Q: The target is the DNA/RNA-binding protein Alba, from TACK group archaea: MTEEKQEKEAAPKEEEKPQPKTPSPSENIVLIGKKPVMNYVVACLTFFNSGAKKVIVKARGRAISRAVDTVELLRRAFVKDVQLQNITIGTEEVTRAEGQKANVSSIEIALVKP

The starting design is a 67-residue minibinder: PTDEELKMWLEHAENILKAAKRKKGKKGLREAYRRLMKQVESMSYESPAQARRARKAFIRIFKKVNQ

Where do they meet?

A: On a mostly helical patch of Alba, where nonpolar Met38, Val42, Leu45, Leu73, Ala77 and Phe78 lie alongside Asn39, Thr46, Asn49, Arg76 and Lys80. The binder uses its N-terminus, its first two helices and the loop after the second. All structures and outcomes here are computed, not measured, so real binding may differ.

Q: In the binder's second helix, Lys38 rests against Alba's Asn49. Is swapping lysine 38 to arginine expected to keep, gain or lose binding?

A: Likely to keep it. Arginine only grazes Asn49 but retains the positive charge, suggesting that close packing here matters little. The starting design remains the incumbent, the best so far.

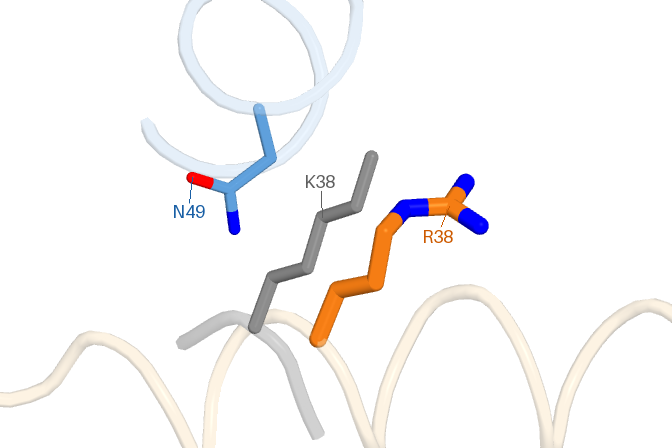
Lysine 38 to arginine near Alba's Asn49, with the old side chain gray, the new one orange and target residues blue. The close-ups each come from a single predicted structure, whose polar contacts are dashed; some don't hold up in repeat predictions, and the text doesn't count them.

Q: Glu5, in the binder's first helix, touches Alba's Leu73 and forms a salt bridge with its Arg76. How does glutamate 5 to glutamine look?

A: Promising: predicted binding improves, and this candidate becomes the incumbent. Gln5 gives up the salt bridge and lies against Alba's Met38 and Leu73. The pose shifts: binder Pro1 reaches Alba's Phe78, while binder Arg35 and Gln39 hydrogen-bond to Alba's Asn49, the arginine through that residue's backbone. Binder Trp9 and His12 lose their packing against Alba's Met38 and Asn39, respectively. A neutral amide may suit these nonpolar neighbours better, though the shift could also contribute.

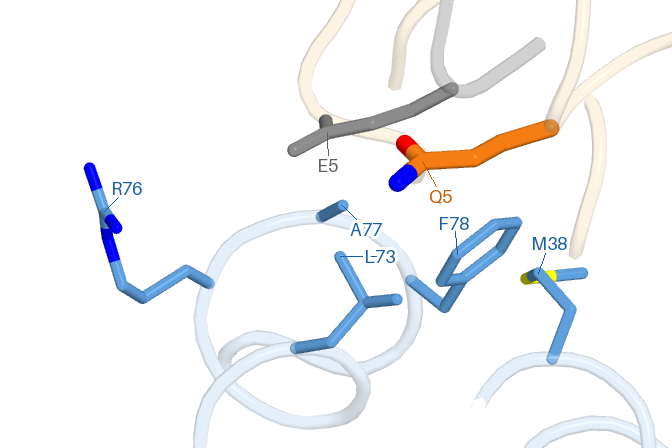
Glutamate 5 to glutamine, with Alba's Met38, Leu73, Arg76, Ala77 and Phe78.

Q: With Gln5 now against Alba's Met38 and Leu73, is glutamine 5 to tyrosine tolerated without loss of predicted affinity?

A: No, modelled affinity drops, so glutamine stays. Tyrosine contacts Alba's Leu73 and Ala77, and the binder moves again. Its His12 gains contacts with Alba's Met38 and Asn39, but hydrogen bonds to Alba's Asn49 and Arg76 disappear. The bulky ring probably forces a less favorable pose.

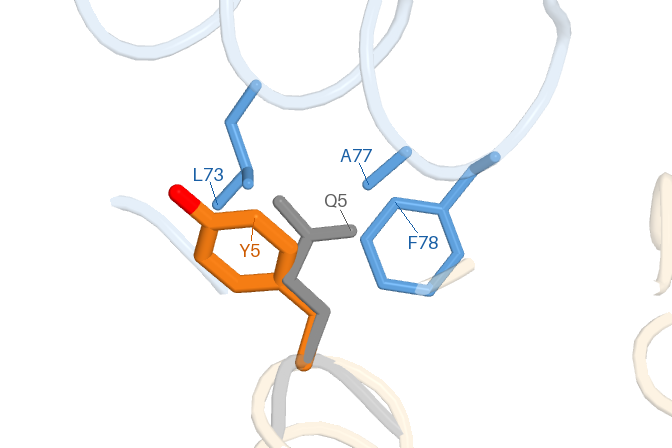
Glutamine 5 to tyrosine near Alba's Leu73, Ala77 and Phe78, with the old binder laid onto the new pose.

Q: Trp9, in the binder's first helix, leans on Alba's Phe78. Tell me what tryptophan 9 to valine does to affinity.

A: It lowers predicted affinity. No reliable pose emerges, but valine is plausibly too short to replace the contact between the rings.

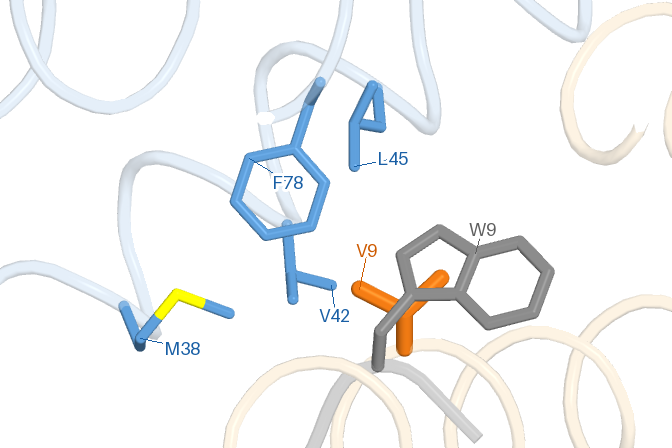
Tryptophan 9 to valine, with Alba's Met38, Val42, Leu45 and Phe78.

Q: Met43, in the binder's loop, also touches Alba's Phe78. Does methionine 43 to alanine weaken or strengthen binding?

A: It is predicted to weaken it. The binder's placement becomes uncertain, perhaps because a methyl group cannot cover Phe78 as the long, flexible methionine does.

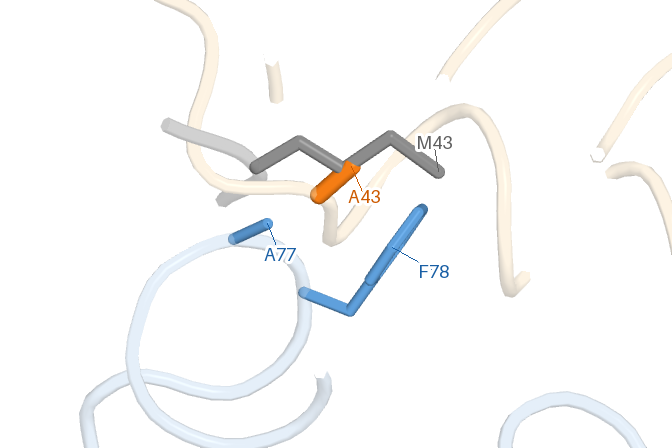
Methionine 43 to alanine, with Alba's Ala77 and Phe78.

Q: Ile16, in the incumbent's first helix, just brushes Alba's Thr46. Does isoleucine 16 to asparagine make a stronger binder or a weaker one?

A: A weaker one, by prediction, with no dependable pose. Asparagine is more polar and less suited to a helix, and either property might be responsible.

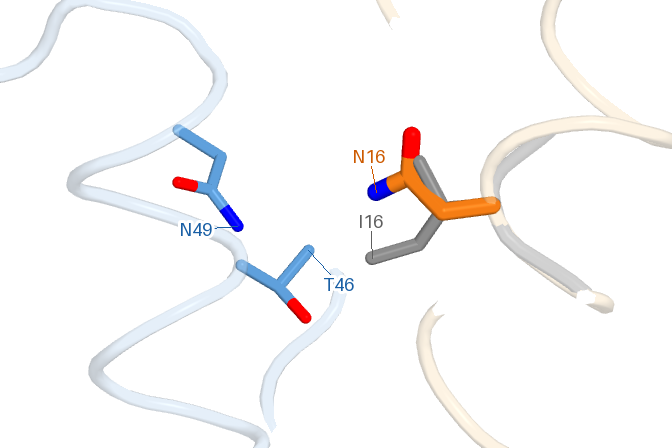
Isoleucine 16 to asparagine near Alba's Thr46 and Asn49, with the variant laid onto the earlier design's pose.

Q: The binder's loop residue Ser44 touches Alba's Ala77 and Lys80. It hydrogen-bonds to the backbone of Alba's Arg76, and backbone to backbone with Ala77. Should serine 44 to alanine keep, gain or lose binding?

A: It is expected to lose binding. The new contacts cannot be trusted, but removing the hydroxyl may cost a hydrogen bond that steadies this incumbent.

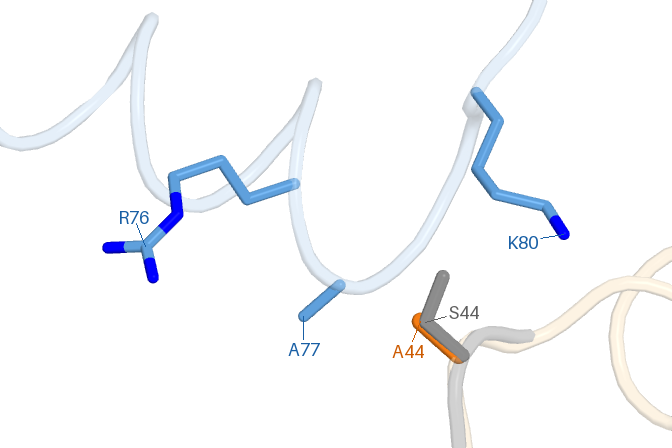
Serine 44 to alanine near Alba's Arg76, Ala77 and Lys80, with the variant laid onto the earlier design's pose.

Q: Back at binder Trp9, which contacts Alba's Phe78, how does tryptophan 9 to leucine look?

A: Poor; computed binding deteriorates, and the pose is uncertain. Taken with valine, this suggests that the position needs a large or aromatic surface as well as nonpolar character.

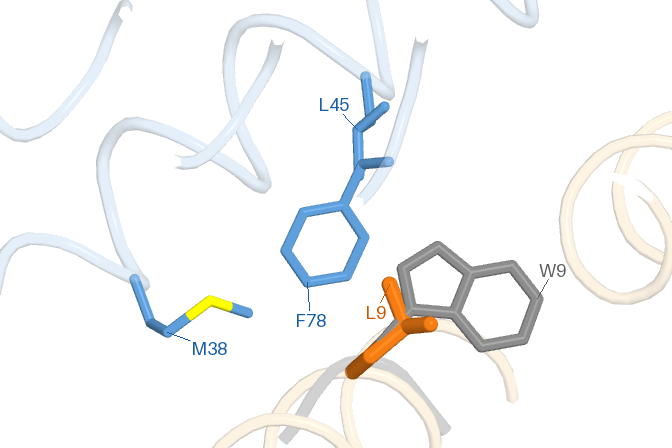
Tryptophan 9 to leucine, with Alba's Met38, Leu45 and Phe78.

Q: Binder Ser44 still meets Alba's Arg76, Ala77 and Lys80. Is serine 44 to aspartate tolerated?

A: No, predicted affinity falls, and no clear placement results. Despite the positive residues nearby, a carboxylate may sit badly beside backbone carbonyls, to which it cannot donate a hydrogen bond.

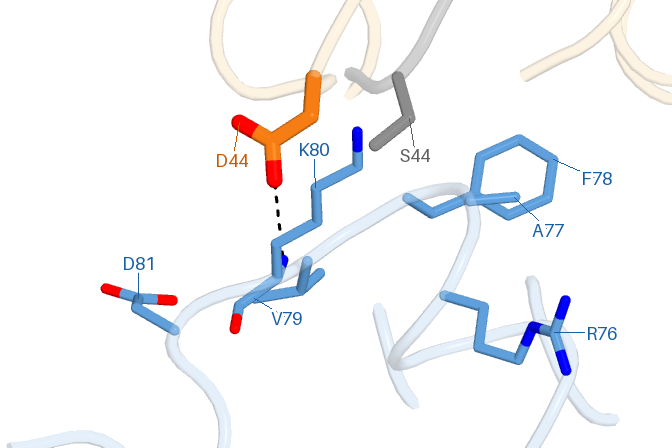
Serine 44 to aspartate, with Alba's Arg76 through Asp81.

Q: His12, in the incumbent's first helix, sits against Alba's Val42. Tell me what histidine 12 to phenylalanine does to affinity.

A: It raises predicted affinity, and Phe12 joins Gln5 in the incumbent. The ring spans Alba's Val42, Leu45 and Thr46, while binder Gln39 loses its packing against Leu45. A nonpolar ring probably matches this largely hydrophobic surface better than histidine does.

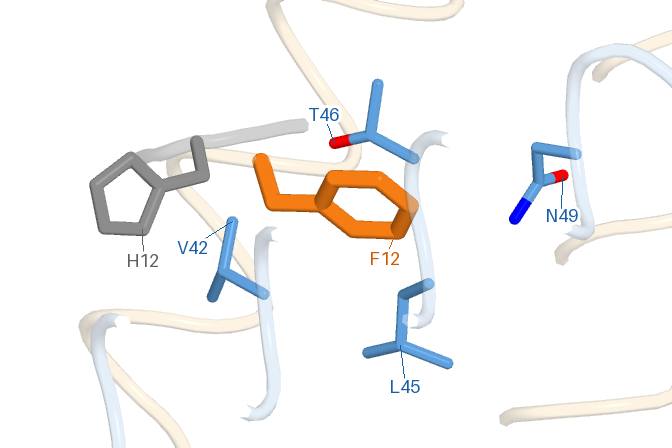
Histidine 12 to phenylalanine, with Alba's Val42, Leu45, Thr46 and Asn49.

Q: With that ring on Alba's Val42, Leu45 and Thr46, does phenylalanine 12 to aspartate weaken or strengthen binding?

A: It weakens predicted binding greatly, leaving no credible pose. Aspartate presumably removes the packing and puts a charge where shedding water is costly. Phe12 stays.

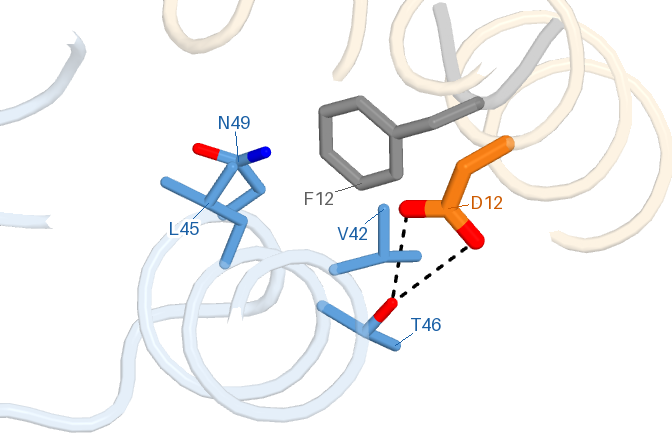
Phenylalanine 12 to aspartate, with Alba's Val42, Leu45, Thr46 and Asn49.

Q: In this incumbent, Ile16 makes only faint contact with Alba's Asn49. Which better describes the isoleucine 16 to phenylalanine candidate: a stronger binder or a weaker one?

A: A far stronger one in the prediction, and it becomes the incumbent. Phe16 settles against Asn49, as does Leu36 from the binder's second helix. The larger side chain seems to fill space that isoleucine leaves open, and a flat ring can pack well against an amide.

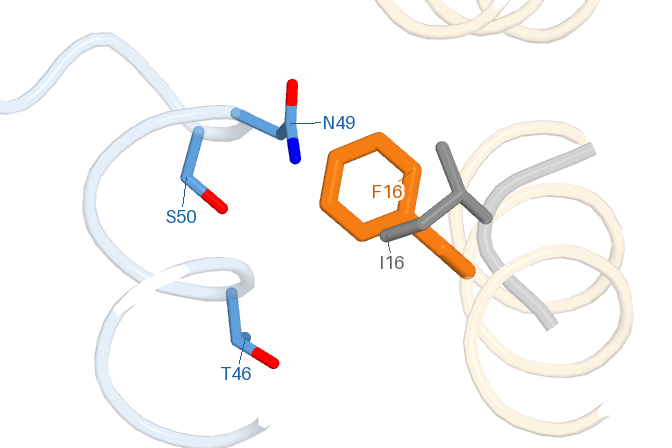
Isoleucine 16 to phenylalanine, with Alba's Thr46, Asn49 and Ser50.

Q: Ser42, in the binder's second helix, skims Alba's Phe78 and Lys80. Is serine 42 to glutamine expected to keep, gain or lose binding?

A: Expected to keep it, so the incumbent stands. Glutamine only brushes Lys80, and its extra length apparently finds nothing useful to hold.

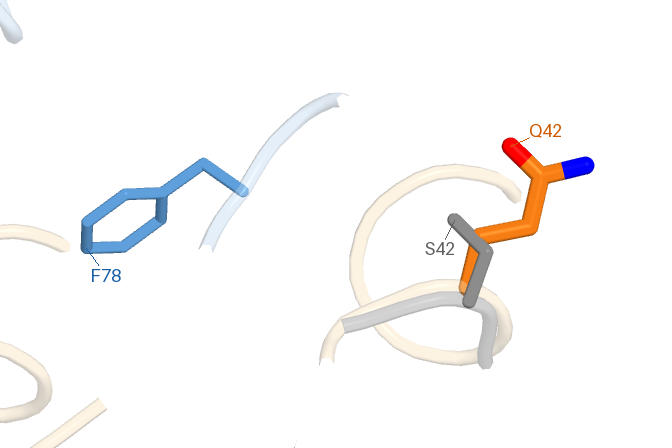
Serine 42 to glutamine, with Alba's Phe78.

Q: Binder Ser44 now touches Alba's Ala77 and retains its hydrogen bonds to the Arg76 and Ala77 backbones. How does serine 44 to alanine look on this incumbent?

A: Unremarkable, with predicted binding about unchanged, and serine stays. Alanine loses the bond to Arg76 but preserves the packing and backbone bond with Ala77. The same swap hurts before Phe12 and Phe16 are present, so their added packing may make the hydroxyl dispensable.

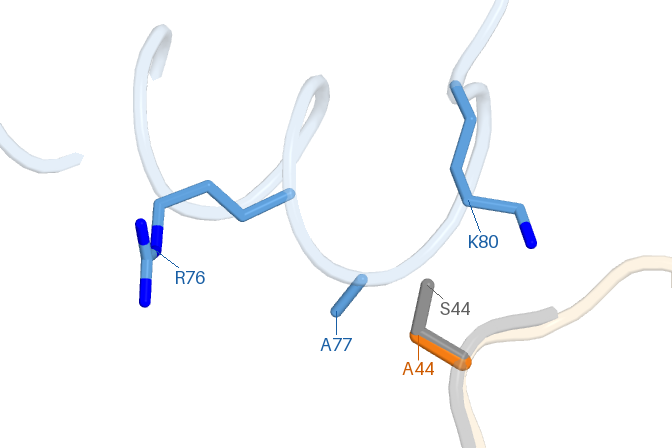
Serine 44 to alanine, with Alba's Arg76, Ala77 and Lys80.

Q: Returning to binder Ser42, at the fringe of Alba's Phe78 and Lys80, is serine 42 to aspartate tolerated?

A: Yes, with modelled affinity essentially unchanged, though the swap is not carried forward. Aspartate hardly reaches Lys80, so this position is probably too peripheral for the charge to help.

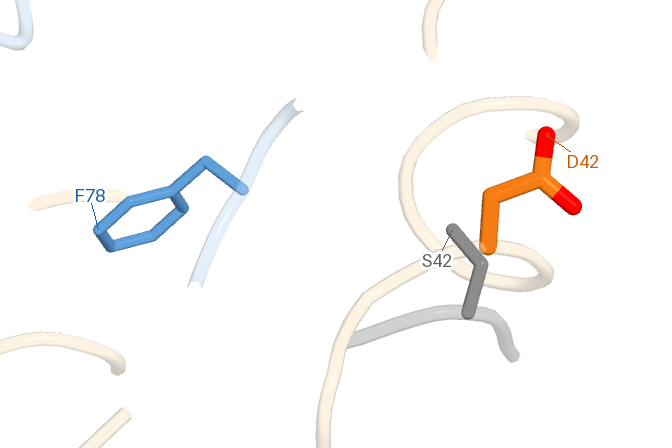
Serine 42 to aspartate, with Alba's Phe78.

Q: Met8, in the binder's first helix, lies against Alba's Met38. Tell me what methionine 8 to isoleucine does to affinity.

A: It leaves computed affinity about the same. Isoleucine also contacts Met38, suggesting that either nonpolar shape serves. The incumbent keeps methionine.

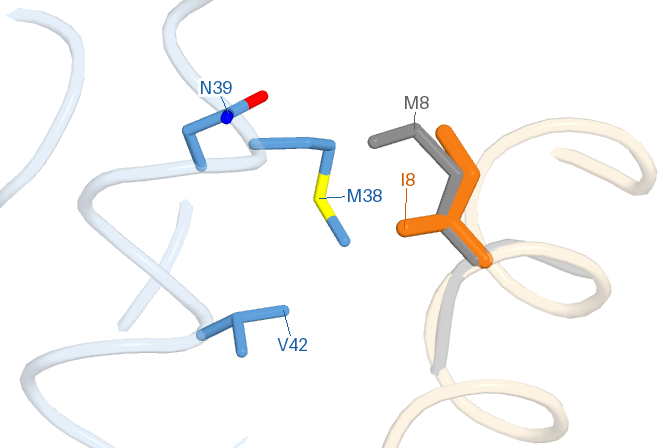
Methionine 8 to isoleucine, with Alba's Met38, Asn39 and Val42.

Q: Binder Phe16 rests on Alba's Asn49. Does phenylalanine 16 to histidine weaken or strengthen binding?

A: It sharply weakens predicted binding. Histidine makes only glancing contact with Alba's Thr46, Asn49 and Ser50. Alongside isoleucine and asparagine, this suggests that the position rewards size and a nonpolar ring together.

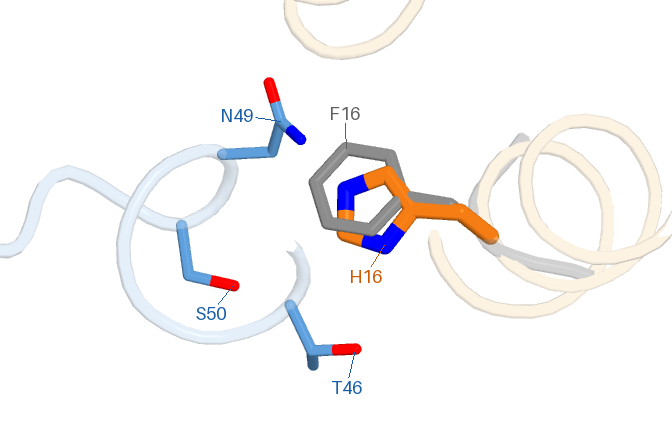
Phenylalanine 16 to histidine, with Alba's Thr46, Asn49 and Ser50.

Q: Which design is best overall?

A: The one carrying glutamate 5 to glutamine, histidine 12 to phenylalanine and isoleucine 16 to phenylalanine. It is predicted to bind far better than the start, with a confidently modelled interface.

Its sequence is: PTDEQLKMWLEFAENFLKAAKRKKGKKGLREAYRRLMKQVESMSYESPAQARRARKAFIRIFKKVNQ

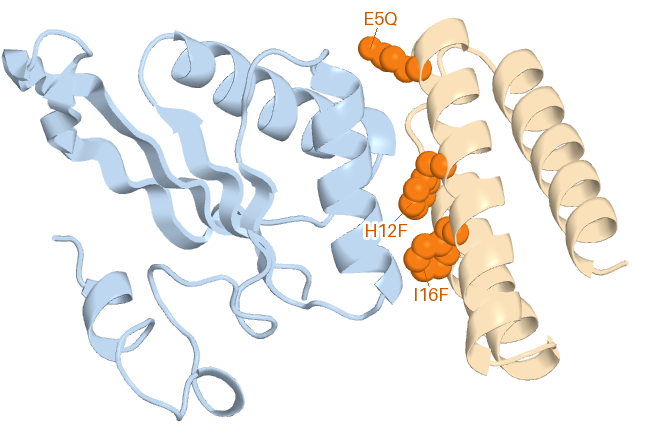
The final complex, with Alba pale blue, the binder pale orange and the side chains that differ from the start as orange spheres.

Q: What does Alba want from a binder?

A: The predictions favor an aromatic face on the binder's first helix: Trp9 against Alba's Phe78, Phe12 across its Val42, Leu45 and Thr46, and Phe16 against its Asn49. Binder position 5 does best with neutral glutamine beside Alba's Met38 and Leu73, while position 8 accepts methionine or isoleucine.

Around that face, binder Pro1 and the long, nonpolar Met43 help cover Alba's Phe78, binder Leu36 and Gln39 engage Alba's Asn49, and the backbone of binder residue 44 pairs with Alba's Ala77. Serine is the safer choice there, with alanine tolerated only in the better-packed design. Binder position 42 accepts serine, glutamine or aspartate.

The predictions argue against shrinking binder residues 9 or 43, and against tyrosine at 5, asparagine at 16 or aspartate at 44. They argue most strongly against replacing Phe12 with aspartate or Phe16 with histidine.